The target was a heme-binding protein from Pseudomonadota.

Target sequence: MMTLTLEQARRAVDCALELADTRYTQRPLSAAVCDAHGELLSFARMDNAKLLTIELTQRKARTSSRLGCTTQAFLQRLQKESLDISYFADPRFTALPGGVPILHNGKCLGAVAVGGLSAQEDHDAAMAVAECLLKEIAE

Starting nanobody, numbered sequentially along the chain: QVQLVESGGGLVQAGGSLRLSCAASGIKISRYNMAWYRQDPGKQRALVARITIFDDITYDDSVKGRFTISRDNAKNTVHLQMNSLKPEDTAVYYCNARTFATKSEYWGQGTQVTVSS

All structures were computed, and each effect was judged by comparing predicted interfaces rather than by measurement.

The first mutant combined Arg31→Asp in the nanobody's CDR1 with Thr52→Asn and Ile53→Leu in CDR2, and was predicted to impair binding severely. Originally, Arg31 lay against the target's like-charged Arg11, Thr52 against its Thr22, and Ile53 against its Cys15 and Glu18. The mutant could not be placed reliably on the target, and no single mutation could be blamed. The starting design remained the parent.

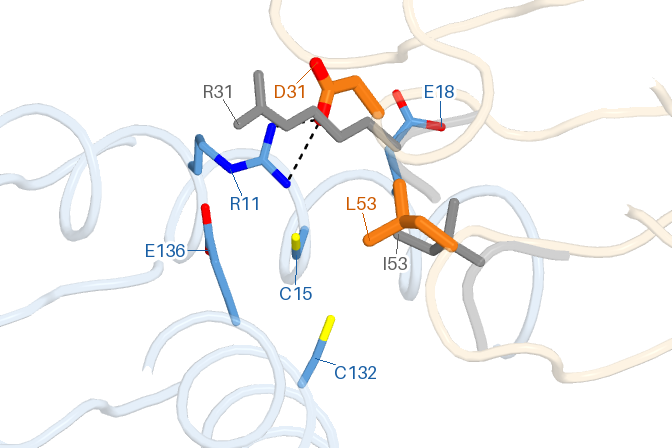
Arg31→Asp and Ile53→Leu near target Arg11, Cys15, Glu18 and Glu136, with old side chains gray, new ones orange and target residues blue. In every panel, a dashed line is a polar contact in that particular model; the discussion ignores those that don't recur across predictions.

Thr102→Arg, in CDR3, was expected to enhance affinity. Threonine had only grazed Asp14 on a target helix, whereas arginine rested against it and formed a salt bridge. A long, positive side chain apparently suited this carboxylate, and the mutant became the parent.

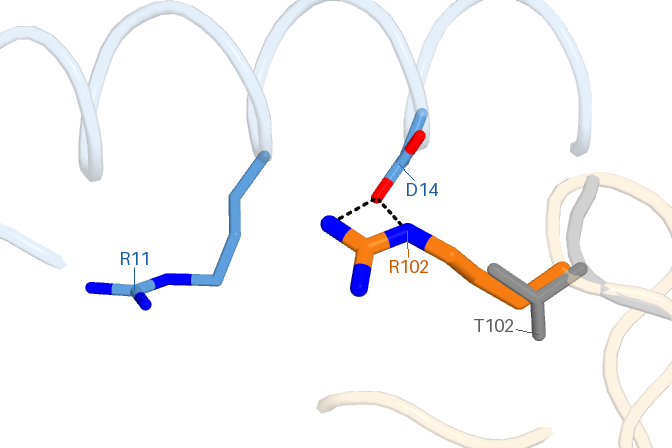
Thr102→Arg beside target Arg11 and Asp14.

Arg102→Lys was predicted to weaken binding. Lysine preserved the salt bridge to the target's Asp14 but not the packing, and the binder's Phe100 lost contact with target Gln26. Charge alone seemed insufficient, perhaps because arginine's flat guanidinium group offers more surface than lysine's amine. Arg102 stayed.

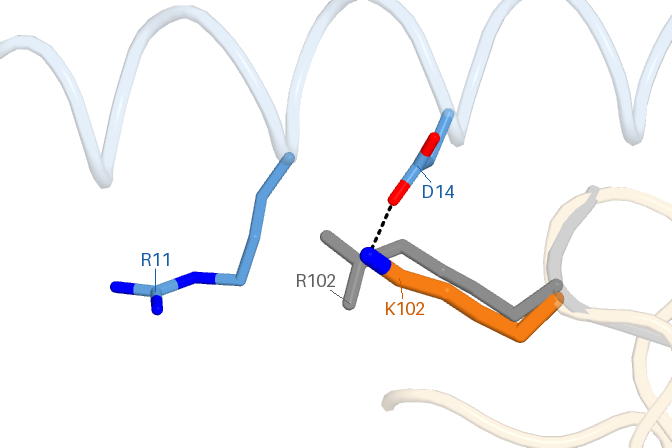
Arg102→Lys beside target Arg11 and Asp14.

Thr99→Met, also in CDR3, was expected to make little difference. Both side chains merely brushed the target's Glu18, so the extra length added no substantial contact. The parent kept threonine.

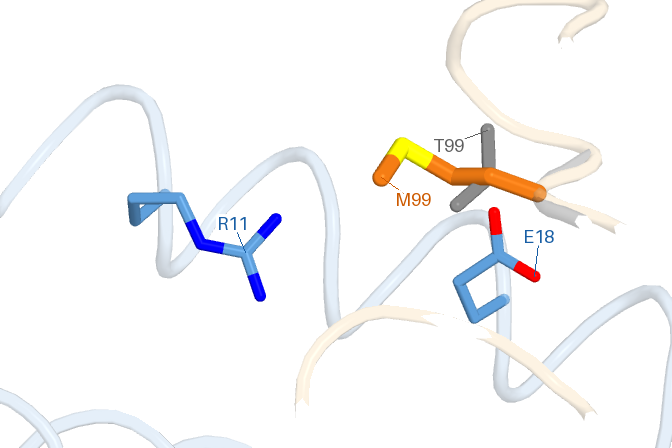
Thr99→Met near target Arg11 and Glu18.

The Thr52→Asn mutant was expected to be a weaker binder and was set aside. Asparagine lay against the target's Thr22 just as threonine had, so the contacts did not explain the loss. A small branched side chain may simply have fitted better than a more polar amide.

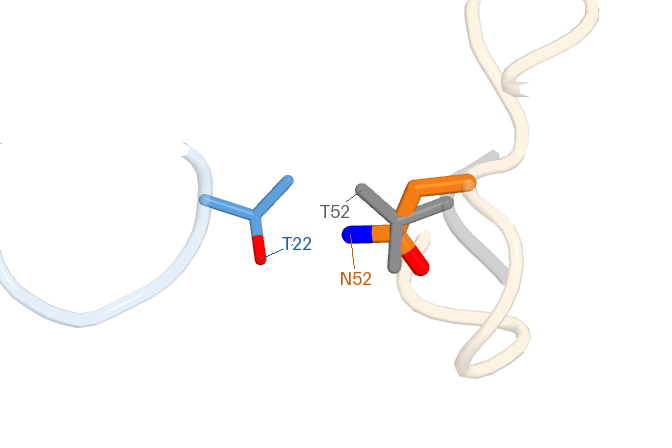
Thr52→Asn against target Thr22.

Arg102→Ser was predicted to impair binding. Short and uncharged, serine made no lasting contact with the target, giving up both the salt bridge and the packing at Asp14. As with threonine and lysine, the result suggested that this position benefited from having both, and arginine was retained.

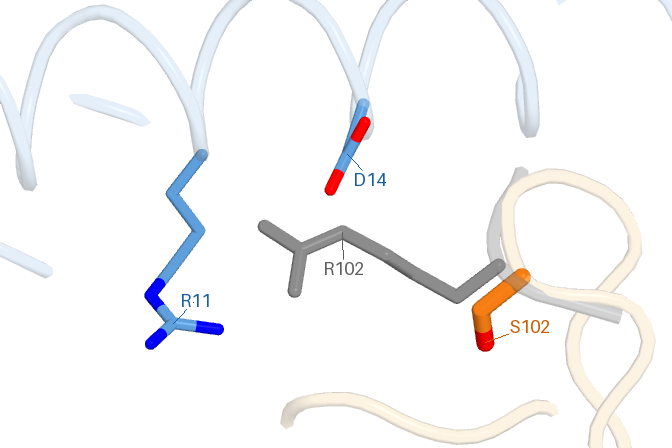
Arg102→Ser near target Arg11 and Asp14.

Together, Arg31→Tyr, Ile53→Leu and Thr99→Met were predicted to strengthen binding. Tyrosine removed a positive charge from beside the target's Arg11, and it both contacted and hydrogen-bonded to Arg11 and Glu136. Leu53 kept the contact with target Glu18 but gave up Cys15, while Met99 now settled against the Glu18 side of the helix. The gain could not be assigned to any one mutation, and all three passed into the new parent.

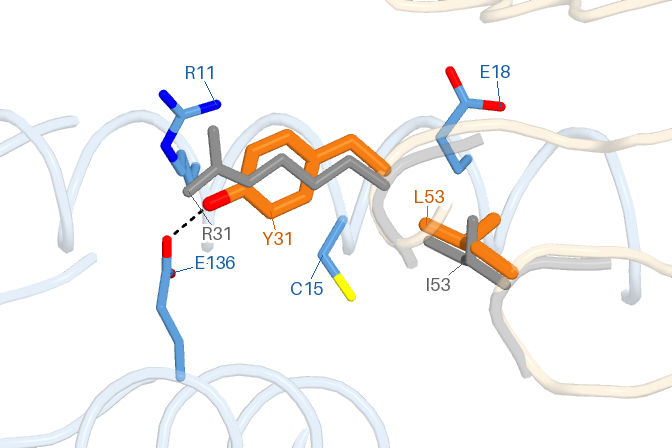
Arg31→Tyr and Ile53→Leu among target Arg11, Cys15, Glu18 and Glu136.

Met99→Leu was expected to reduce affinity. Both residues lay against the target's Glu18, leaving no obvious cause in the contacts. Methionine's flexible, unbranched chain may have been easier to accommodate in this parent, and it was kept.

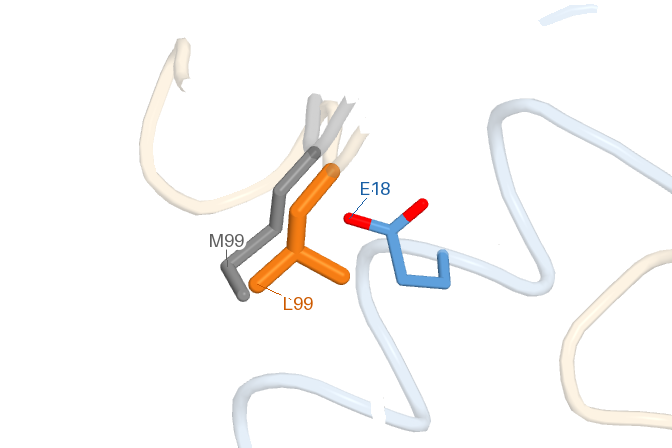
Met99→Leu against target Glu18.

Asn33→Val, in CDR1, was expected to help. Asparagine had hydrogen-bonded to the target's Glu18, whereas valine only skimmed Glu18 and Thr22, so the contacts alone did not account for the gain. A hydrogen bond may yield little when its partners must first shed water, and valine may also have steadied the binder's own structure. This mutant became the parent.

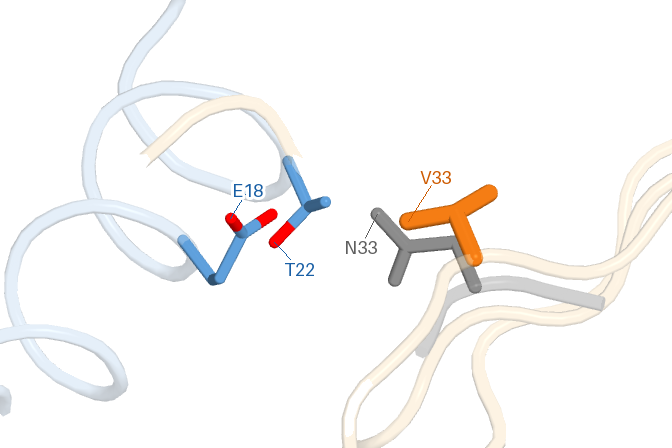
Asn33→Val near target Glu18 and Thr22.

Phe100→Tyr, in CDR3, left predicted binding essentially unchanged. Either ring sat against the target's helical Leu17 and Asp21 and its loop residues Gln26 and Met46, while the binder's backbone hydrogen-bonded to Glu18. The added hydroxyl found no new partner, and phenylalanine stayed.

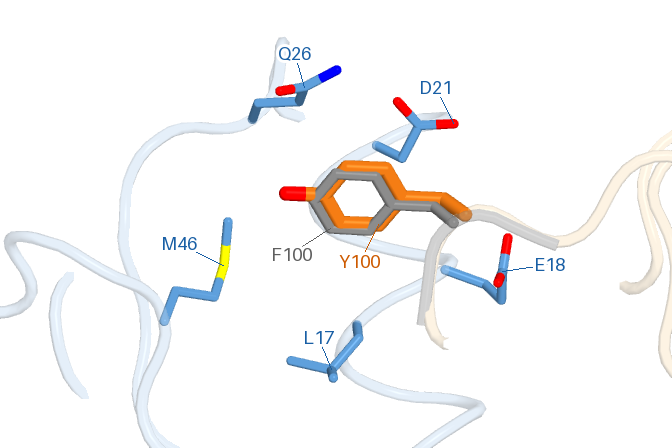
Phe100→Tyr among target Leu17, Glu18, Asp21, Gln26 and Met46.

The reversion Tyr31→Arg was expected neither to help nor to hurt. In this parent, tyrosine touched the target's Arg11 and Glu136 and hydrogen-bonded to the latter. Arginine also lay against Arg11, and its salt bridge with Glu136 plausibly offset the repulsion between the two positive charges. Tyrosine was retained, although it was evidently not essential.

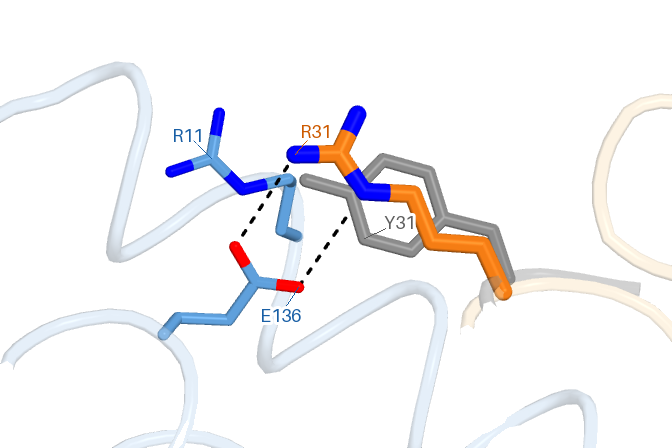
Tyr31→Arg beside target Arg11 and Glu136.

A mutant reverting three positions, Tyr31→Arg, Leu53→Ile and Met99→Thr, was predicted to weaken binding. Arg31 again paired with the target's Glu136 close to Arg11, and Ile53 regained Cys15 alongside Glu18. Thr99 hydrogen-bonded to Glu18, which methionine had by now been touching only lightly, and the binder's Ala101 also gained contact with that glutamate. These added contacts did not explain the decline. Because Tyr31→Arg alone had been neutral, the loss probably involved position 53, position 99 or the combination. The parent was unchanged.

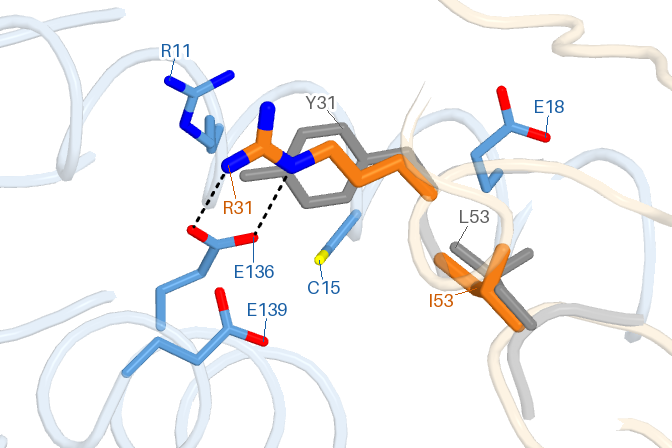
Tyr31→Arg and Leu53→Ile among target Arg11, Cys15, Glu18, Glu136 and Glu139.

Phe54→Pro, in CDR2, was expected to hurt badly. Phenylalanine had covered Cys15, Glu18, Leu19 and Arg23 along the target helix, whereas proline touched Ala128 and Glu131 instead. Elsewhere in the binder, Tyr31 switched its hydrogen bond from Glu136 to Arg11, Leu53 picked up Cys15, and Phe100 lost Leu17. Removing the aromatic ring and constraining the backbone seemed to have shifted the wider interface, so the mutation was dropped.

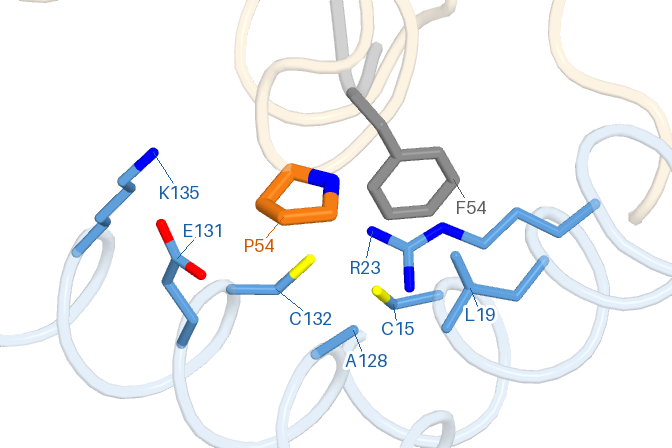
Phe54→Pro near target Cys15, Leu19, Arg23, Ala128 and Glu131.

Combining Tyr31→Ala, Asp56→Ser and Ala101→His was predicted to reduce affinity sharply, and the mutant was discarded. In the parent, Tyr31 had engaged the target's Arg11 and Glu136, and Asp56 in CDR2 had formed a salt bridge with its Arg23. Ala101 in CDR3 had nestled against target Asp14 and Leu17, with a backbone hydrogen bond to Glu18. No dependable binding geometry emerged for the mutant. Lost polar contacts and crowding by histidine were both plausible causes, but they could not be separated.

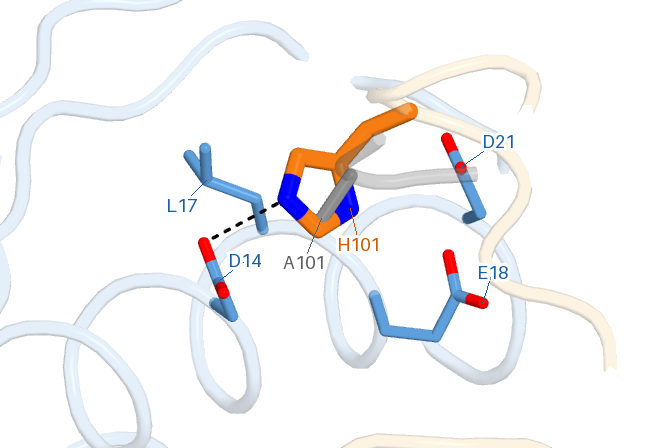
Ala101→His beside target Asp14, Leu17, Glu18 and Asp21.

The mutant carrying Tyr31→Val, Leu53→Asp and Phe100→Leu was expected to be a far weaker binder. Its position on the target was too uncertain for contacts to be assigned. It lacked the rings that had met the target's Arg11 and Glu136 on one side and its Leu17, Asp21, Gln26 and Met46 on the other. It also put a carboxylate where leucine had touched the acidic Glu18. Any of these changes could have contributed, and none was carried forward.

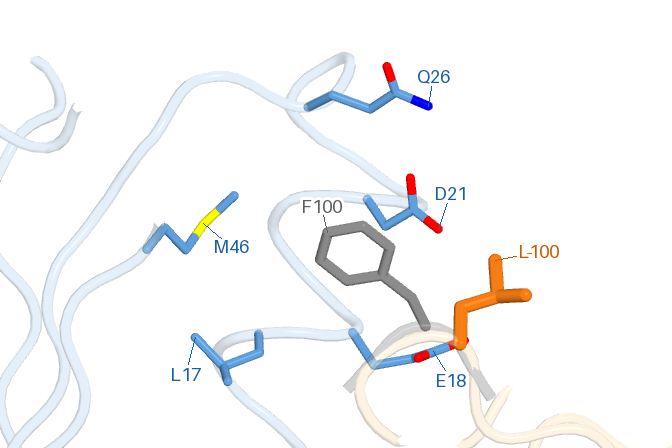
Phe100→Leu among target Leu17, Glu18, Asp21, Gln26 and Met46.

Phe54→Glu was predicted to impair binding drastically, with no credible arrangement of the complex. Although the target's Arg23 offered a possible charge partner, the ring had also covered nonpolar Cys15 and Leu19 and acidic Glu18, poor neighbors for a carboxylate. Together with the proline mutant, this suggested a need for a broad hydrophobic face, and Phe54 stayed.

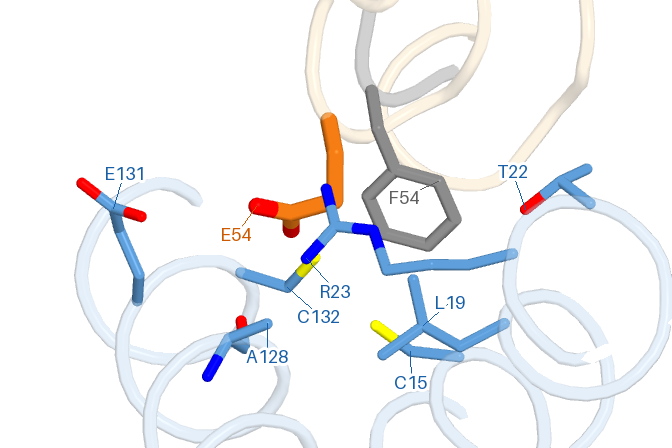
Phe54→Glu near target Cys15, Leu19, Thr22 and Arg23.

Phe100→Trp had no appreciable effect on expected affinity. Tryptophan met the same target residues, Leu17, Asp21, Gln26 and Met46, and kept the backbone hydrogen bond to Glu18, while the binder's Ala101 traded contact with Asp14 for Glu18. The site appeared to accept a larger ring without rewarding it, so the parent kept phenylalanine.

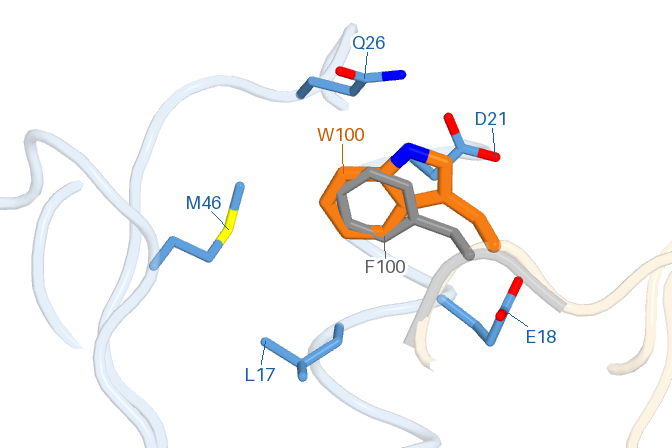
Phe100→Trp among target Leu17, Glu18, Asp21, Gln26 and Met46.

Tyr31→Asp was expected to hurt. Aspartate formed a salt bridge with the target's Arg11, but tyrosine's packing and its hydrogen bond to Glu136 were lost, and the binder's Lys28 came close to the like-charged Arg11. Since tyrosine and arginine had fared similarly here, reaching both target residues seemed to matter more than complementing the charge of one. The mutation was not adopted.

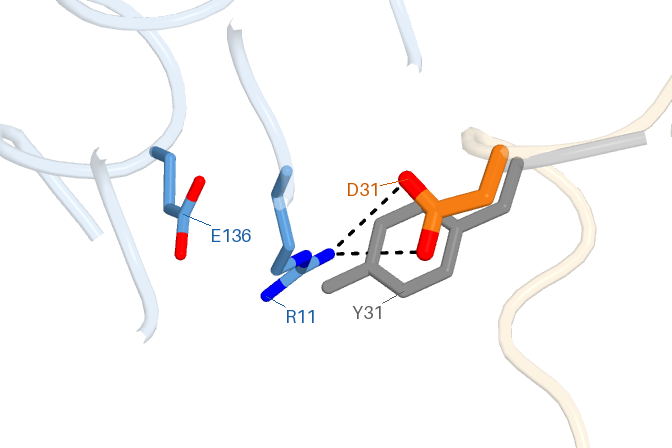
Tyr31→Asp beside target Arg11 and Glu136.

The best design overall carried Arg31→Tyr, Asn33→Val, Ile53→Leu, Thr99→Met and Thr102→Arg. Its interface was modelled with confidence, and it was expected to be a far stronger binder than the starting nanobody.

Final sequence: QVQLVESGGGLVQAGGSLRLSCAASGIKISYYVMAWYRQDPGKQRALVARITLFDDITYDDSVKGRFTISRDNAKNTVHLQMNSLKPEDTAVYYCNARMFARKSEYWGQGTQVTVSS

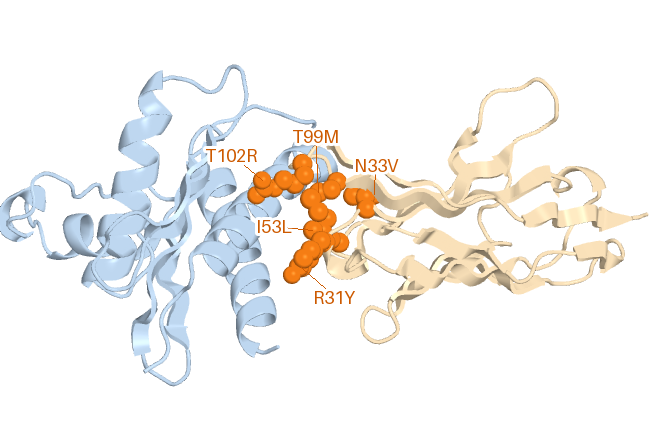
The final complex, with the target pale blue, the binder pale orange and side chains that differ from the start as orange spheres.

The predictions favored a binder that covered the target helix from Arg11 to Arg23 with two aromatic side chains. Phe54 lay over Cys15, Glu18, Leu19 and Arg23, while phenylalanine, tyrosine or tryptophan at position 100 served the patch around Leu17 and Met46. The backbone at binder positions 100 and 101 hydrogen-bonded to the target's Glu18. Arginine was preferred at 102, where it both paired with and rested against target Asp14, despite the nearby Arg10. Position 31 favored a long side chain, tyrosine or arginine, able to span the target's Arg11 and Glu136.

Around the target's Glu18 and Thr22, the models preferred Val33 and Thr52, with Leu53 and Met99 supported as a pair. Ala101 and the salt bridges from Asp56 to target Arg23 and from Lys28 to target Glu139 belonged to the final interface, though none was tested alone. The predictions argued against proline or glutamate at 54, lysine or short polar residues at 102, aspartate at 31, asparagine at 33 or 52, and leucine at 99. An added salt bridge or hydrogen bond did not by itself ensure better predicted binding.